The starting design is a 124-residue nanobody (VHH) modelled against an HK97 gp10 family phage protein from Bacillaceae. It sits across an N-terminal strand of the target, a helical surface and a neighbouring loop. All structures and binding effects here come from computation, and none was measured.

Target sequence: MGFYVRVSGLTDLAKLSASTAVLKQALENDVERNVRQMANDGANNAPKKTGRLANSIVASPRREGDMSWSFGSDVEYARRQEFEHATKKAFLRNALWSNEKNLEKDIDESIKQLGR

Starting nanobody: QVQLVESGGGLVQPGGSLRLSCAASGFDFDIYPMNWVRQPPGKGLEWVSGISPSGSLTTYADSVEGRFTIIRDNDKKMVYLQMTSLKTEDTAVYYCAREDLVDPDSDRSELVVEGQGTQVTVSS

This is the structural model for those sequences.
């Protein structure tokens, strides 16, 4: 069994009636780009062994629905490393938290340019 | 001083719903990621869910995804866990936890549990 984090909570933005098809696509692109960056950061932060964990994280970004993406690892020991590794735990959570400001900035810029 | 006070637990039947609350005080709540962790009977703590400082990013353990929703209200300094489709394996003491940086120059952090927790029991 693996461990994944889902980027969610942006569904309320997609429900805003300010939604042109162009704005919605821009917001989807903003989420995808930031989740791919989260996966890269998570892989860089992950405990090193054979590279199996880091490689699985880089490959993991996946769309789950409107404004909803996930990243993580299908490696069976990923959850244990995320919560119990003595020096490198929280590599997925910190990748998520450290990218919040950039995601919010990208979304704000898209709304300003396209949402009026 | 830092305080986290959990509430809203209780006895519920399988398939039921429950909403947990966490009242935070004594720190700058708005800048911390917040989490729910739980301790099943006779077991250690396990992570349940996390939410970013603004509330825009949420994440869930596989075992609760699709059933639980984490929410925060920064004006009221509250974190909530909306639980639905509860199962007997969800029986635990639930704690909210602040995500503290261990080293401000690194990406490492740890979960700080301060409160007494709130008991959730799912039983027929």
């Amino acid at each position: 069994m693996g461990f994944y984090v889902r980027v969610s909570g942006l569904t309320d933005l997609a429900k805003l009636s300010a939604s042109t098809a162009v704005l919605k696509q821009a917001l989807e692109n903003d989420v995808e780009r930031n989740v791919r960056q989260m996966a890269n950061d998570g892989a860089n932060n992950a405990p090193k062994k054979t590279g199996r964990l880091a490689n699985s994280i880089v490959a993991s970004p996946r769309r789950e629905g409107d404004m909803s993406w996930s990243f993580g690892s299908d490696v069976e020991y990923a959850r244990r490393q995320e919560f119990e590794h003595a020096t490198k735990k929280a590599f997925l959570r910190n990748a998520l938290w450290s990218n919040e400001k950039n995601l919010e900035k990208d979304i704000d810029e898209s709304i300003k340019q396209l949402g009026r | 001083q830092v305080q986290l006070v959990e509430s809203g637990g209780g006895l519920v039947q399988p398939g039921g719903s429950l909403r947990l609350s966490c009242a935070a005080s004594g720190f700058d709540f708005d800048i911390y990621p917040m989490n729910w962790v739980r301790q099943p009977p006779g077991k250690g703590l396990e992570w349940v869910s996390g939410i970013s400082p603004s509330g825009s990013l949420t994440t869930y353990a596989d075992s609760v995804e699709g059933r639980f929703t984490i929410i925060r209200d920064n004006d009221k300094k509250m974190v909530y866990l909306q639980m639905t489709s509860l199962k007997t394996e969800d029986t635990a003491v639930y704690y909210c936890a602040r995500e503290d940086l261990v080293d401000p120059d690194s990406d490492r952090s740890e979960l700080v549990v301060e409160g007494q927790g709130t008991q959730v029991t799912v039983s027929s």

Numbering is sequential along each chain, with no antibody scheme applied. The binder's T58 pairs its backbone with target S8, while its L57 and T59 lean on target L96. Binder S52, S54 and S56 hydrogen-bond to target E100, the latter two also reaching E104. Binder P33 rests on target W97, W47 on target F3 and F83, and binder E65 and E99 form salt bridges with target R6 and R93 respectively.

Step 1, S106G/L111F, is predicted to boost binding and becomes the parent, the design that further mutations build on. L111 only grazes target R93, whereas F111 packs against both R93 and target F83. G106 gains a backbone hydrogen bond to target N94, where serine has no steady contact. An aromatic ring plausibly suits the phenylalanine and arginine patch, and glycine may let the loop adjust, but their contributions cannot be separated.

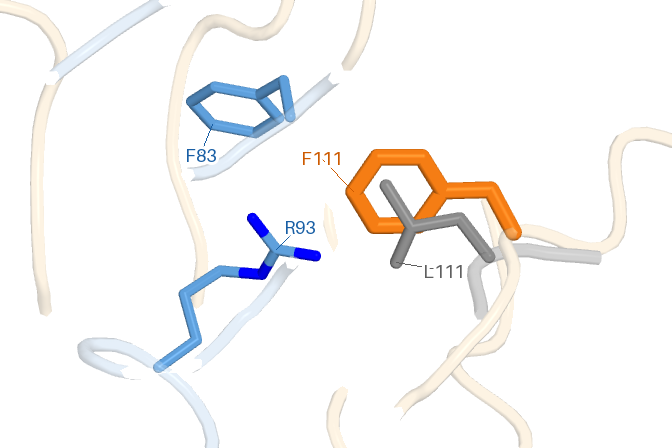
L111F beside target F83 and R93, with the old side chain in gray, the new one in orange and target residues in blue. Dashes in these pictures mark polar contacts in a single prediction; a bond that most other predictions lack is treated as absent in the text.

Step 2, T59Y/R108Y, is computed to be strongly unfavorable and is dropped. In the parent, T59 lies against target V5 and L96 and hydrogen-bonds to the strand's backbone, while R108 lies on target T87 and K89. The variant cannot be placed reliably, so crowding by the larger ring at 59 is only a guess.

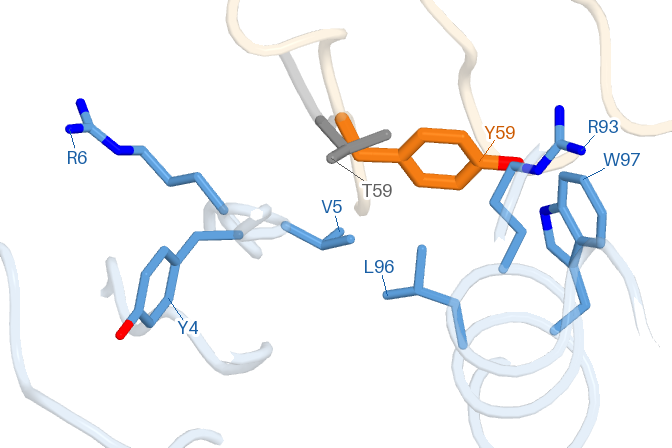
T59Y with target Y4, V5, R6, R93, L96 and W97.

Step 3 makes S56L, which is predicted to boost binding and is carried forward. Serine hydrogen-bonds to target G9, E100 and E104. Leucine instead nestles among target L10, E100, L103 and E104, with a backbone hydrogen bond to E100, and binder T58 regains the pairing with target S8 lost in step 1. The likely lesson is that this acidic-looking site rewards hydrophobic contact with its leucines and the glutamates' carbon stems.

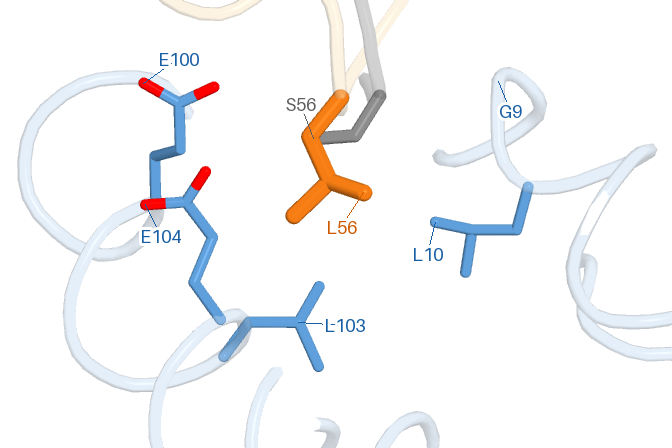
S56L with target G9, L10, E100, L103 and E104.

Step 4, L57I, leaves predicted binding about the same, so the parent stays. Isoleucine keeps leucine's contacts with target L96 and E100 and adds V7 and L103. However, S54 loses its bond to target E104 and T59 its contact with target V5, which may cancel the gain.

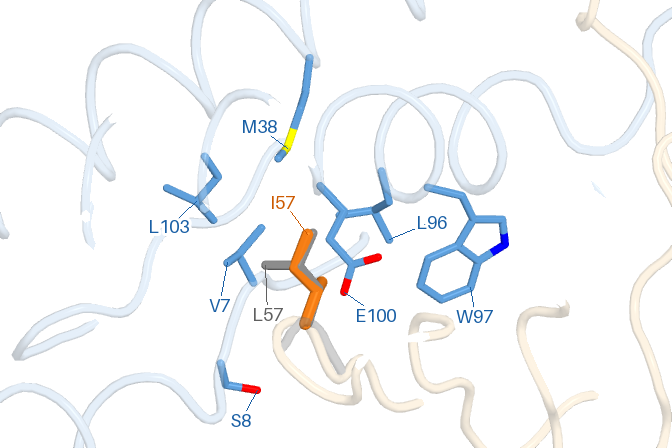
L57I among target residues including V7, L96, E100 and L103.

Step 5, P33A/L56R, is predicted to diminish binding sharply and is discarded. A33 still touches target W97. R56 forms a salt bridge with target E104 but gives up leucine's packing on target E100 and L103, and binder L57 comes off target L96. A charge pair may be poor compensation for that packing, although removing the rigid proline could also matter.

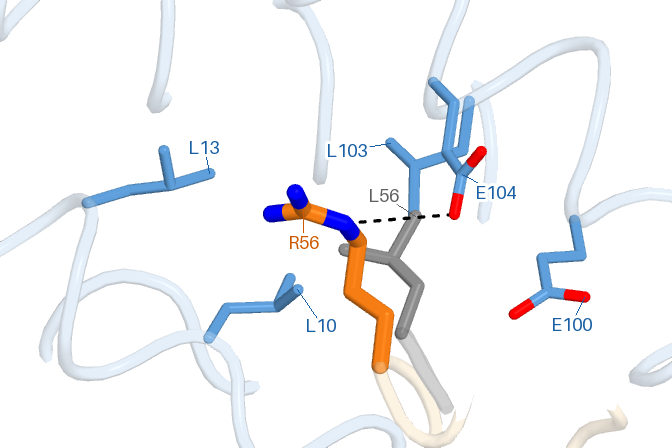
L56R with target L10, L13, E100, L103 and E104.

In step 6, G55N is computed to be neutral and is not kept. Glycine only brushes target E100, and asparagine only brushes target G9 and E100, so the added amide seems to find no useful partner.

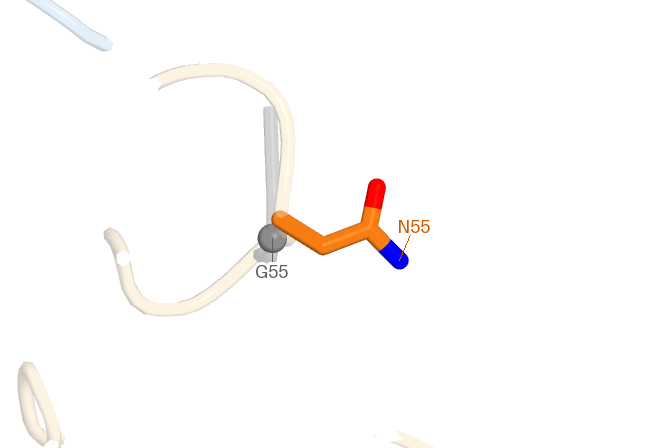
G55N, with no target residue near enough to draw.

Step 7, R108P, also makes little predicted difference, and arginine stays. Proline covers the same target residues, T87 and K89, while binder V102 picks up target N94. The positive charge at 108 therefore appears dispensable.

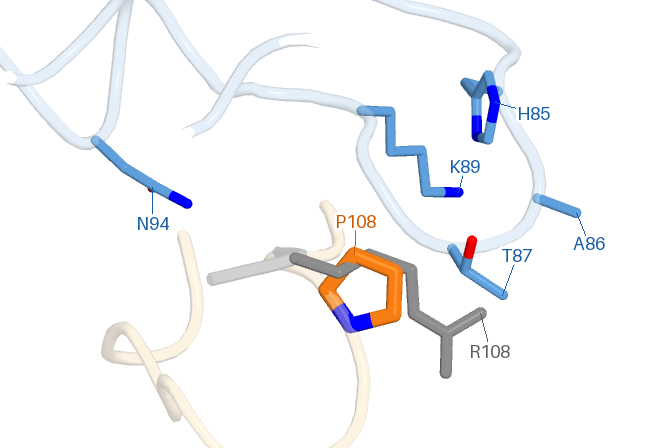
R108P with target H85, A86, T87, K89 and N94.

Step 8 introduces I51P/S109D, which is computed to be highly unfavorable and is set aside. In the parent, I51 skims target W97, and S109 skims target K89, A90, R93 and N94. The variant has no dependable pose to interpret. Proline might distort the strand leading into the binder's 52–59 segment, or aspartate might be poorly accommodated.

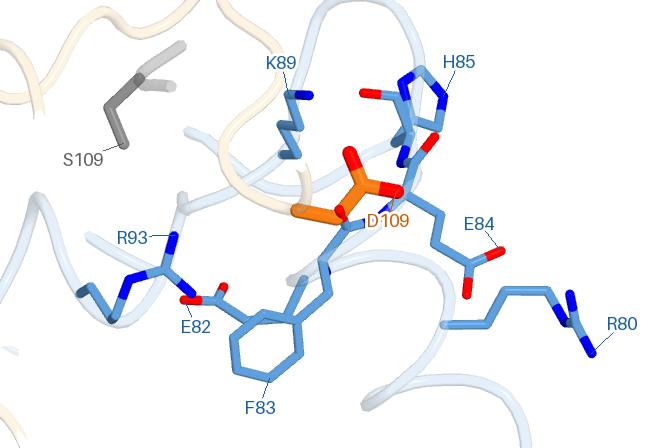
S109D, laid onto the parent's pose, with target residues including E82, E84, K89 and R93.

Step 9, L56Y/F111I, is predicted to diminish binding, so the parent stands. Y56 retains leucine's contacts and adds target I107, while I111 keeps target R93 but loses F83. Losing that aromatic pairing is a plausible cause, though tyrosine could also fit less well despite its longer reach.

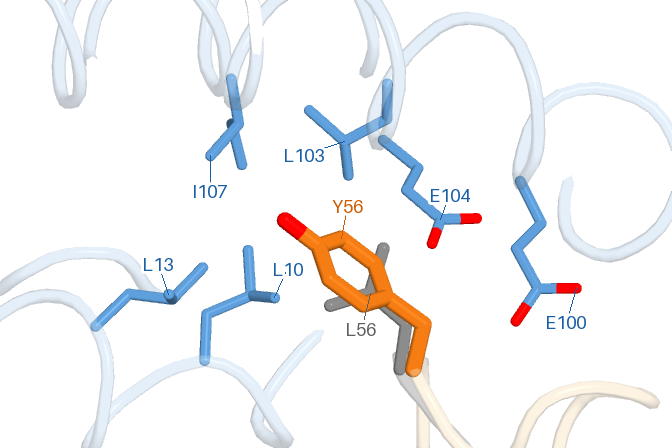
L56Y with target L10, L13, E100, L103, E104 and I107.

Step 10, S54N/D107N, is computed to be favorable and gives the new parent. N54 keeps serine's backbone hydrogen bond to target E100 and its bond to target E104, trading the side-chain bond to E100 for packing. N107 rests on target N45 just as aspartate does. These modest contact changes do not clearly explain the gain, and neither mutation can be credited alone.

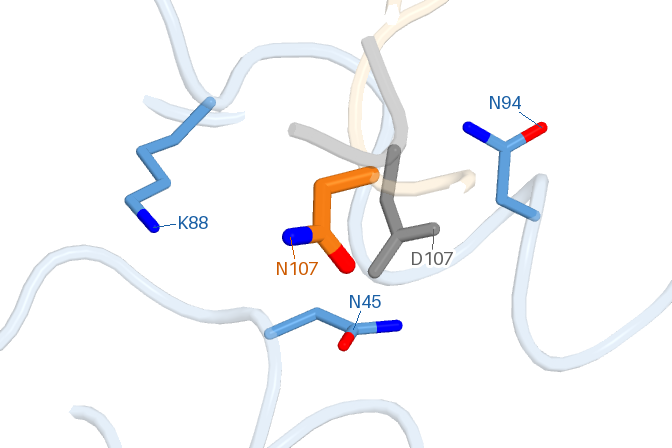
D107N with target N45, K88 and N94.

Step 11 repeats L57I on this parent, and predicted binding is again essentially unchanged. Isoleucine once more adds target V7 and L103 while T59 loses target V5, suggesting that packing is merely redistributed. Leucine is retained.

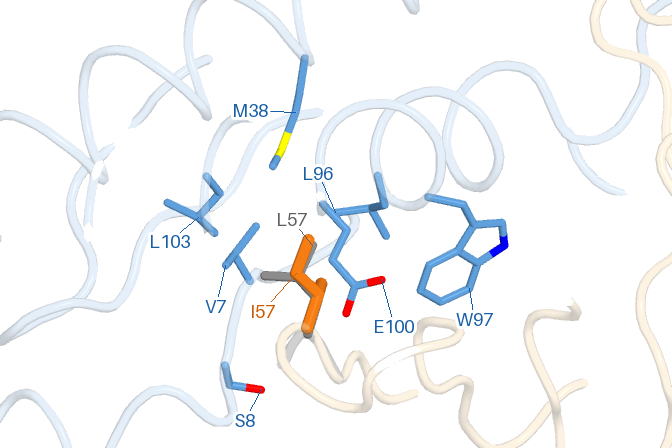
L57I with target V7, S8, M38, L96, W97, E100 and L103.

With step 12, P33M/L56F, the prediction is greatly diminished binding, and neither mutation is kept. The parent's P33 sits on target W97 and its L56 against target L10 and L103. Larger side chains might overfill either site, but the variant's placement is too uncertain to tell.

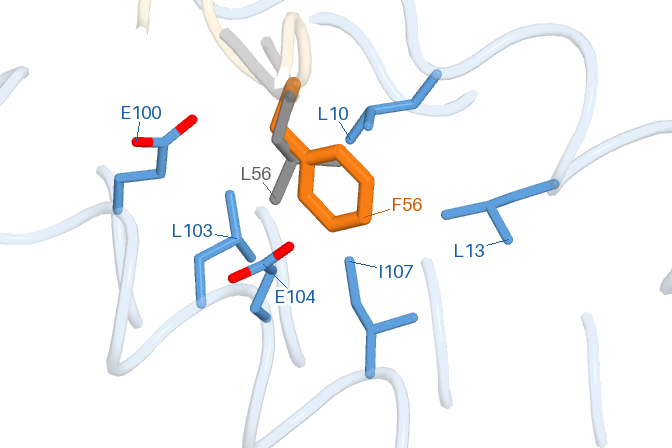
L56F with target L10, L13, E100, L103, E104 and I107.

Step 13, I31D, has no appreciable computed effect and is not adopted. Neither side chain holds a steady contact with the target, which probably explains why such a large chemical change is tolerated.

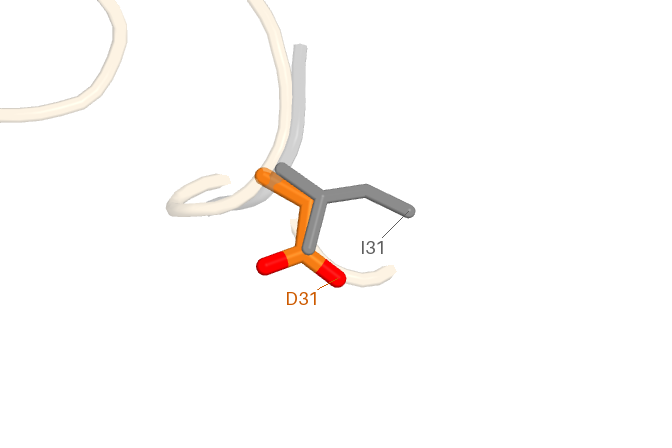
I31D, with no target residue within drawing distance.

Step 14, N54R, comes out level with the parent in predicted binding, so asparagine stays. Arginine keeps the contacts with target E100 and replaces the hydrogen bond to target E104 with packing and a salt bridge. The cost of desolvating and ordering a long charged side chain may offset that attraction.

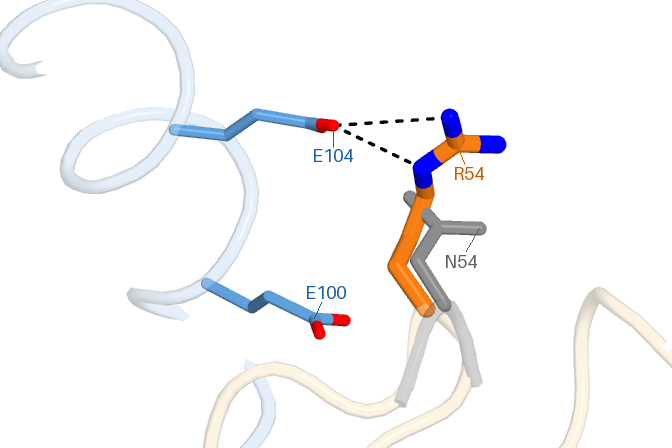
N54R with target E100 and E104.

Step 15, I51Y/L57G, is computed to be very unfavorable and is rejected. Y51 makes no steady contact, where isoleucine grazes target W97, and G57 loses leucine's packing on target L96 and E100. The pose shifts, with T58 pairing to the backbone of target R6 instead of S8. Leucine may help hold the strands in register, though a bulky residue at 51 could disturb them too.

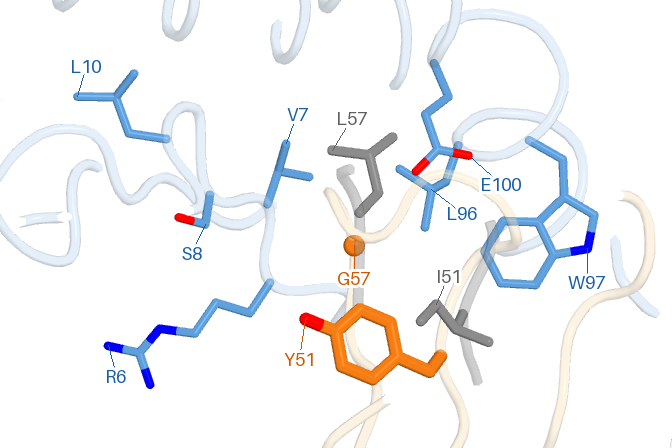
L57G and I51Y with target R6, V7, S8, L10, L96, W97 and E100.

Step 16, N107Y/R108Y, is predicted to leave binding about where it is, and the parent is kept. Y107 adds target N94 and S98 to the existing N45 contact. Y108 keeps target T87 and K89 and hydrogen-bonds to the backbone of target A86. The contacts do not explain why nothing is gained. Tolerance of Y108 here does suggest that T59Y was the trouble in step 2, although the backgrounds differ.

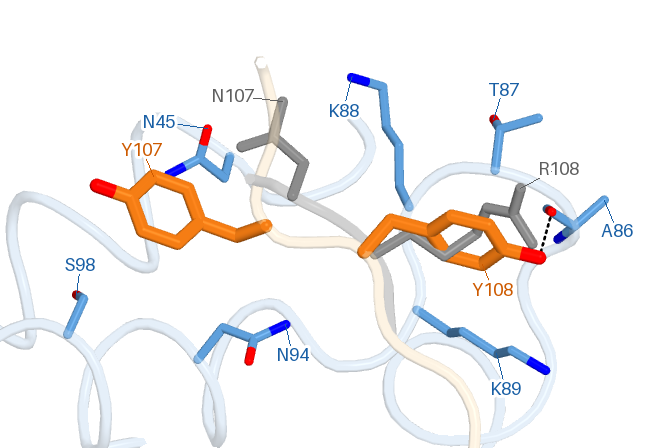
N107Y and R108Y with target N45, A86, T87, K88, K89, N94 and S98.

The best design overall is the one from step 10, S54N/S56L/S106G/D107N/L111F. It is predicted to bind far better than the start, with a confidently modelled interface.

Final nanobody: QVQLVESGGGLVQPGGSLRLSCAASGFDFDIYPMNWVRQPPGKGLEWVSGISPNGLLTTYADSVEGRFTIIRDNDKKMVYLQMTSLKTEDTAVYYCAREDLVDPDGNRSEFVVEGQGTQVTVSS

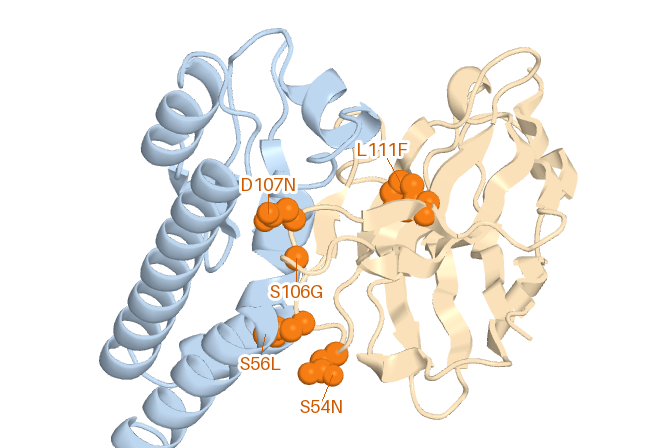
The whole final complex, with the target in pale blue, the binder in pale orange and side chains that differ from the start as orange spheres.

For this target, the predictions favor a binder whose 52–59 segment bridges the strand and the helical surface. That means small or medium polar residues at 52 and 54 facing target E100 and E104, leucine or isoleucine at 57 against target L96, and threonines at 58 and 59 along the strand. Leucine at 56, against target L10 and L103, is the only gain traced to a single mutation. Around this core, the favored design keeps P33 on target W97, aromatic W47 and F111 on target F83, and acidic E99 paired with target R93. G106 and N107 belong to favorable pairs, but their individual value is unknown.

The predictions argue against bulk at 59, stripping the side chain from 57, proline or tyrosine at 51, and replacing P33, L56 or F111, with the caution that each warning comes from a double mutation. They show little to gain from the changes tried at 31, 55 and 108, and an extra salt bridge or a wider contact patch does not by itself improve computed binding.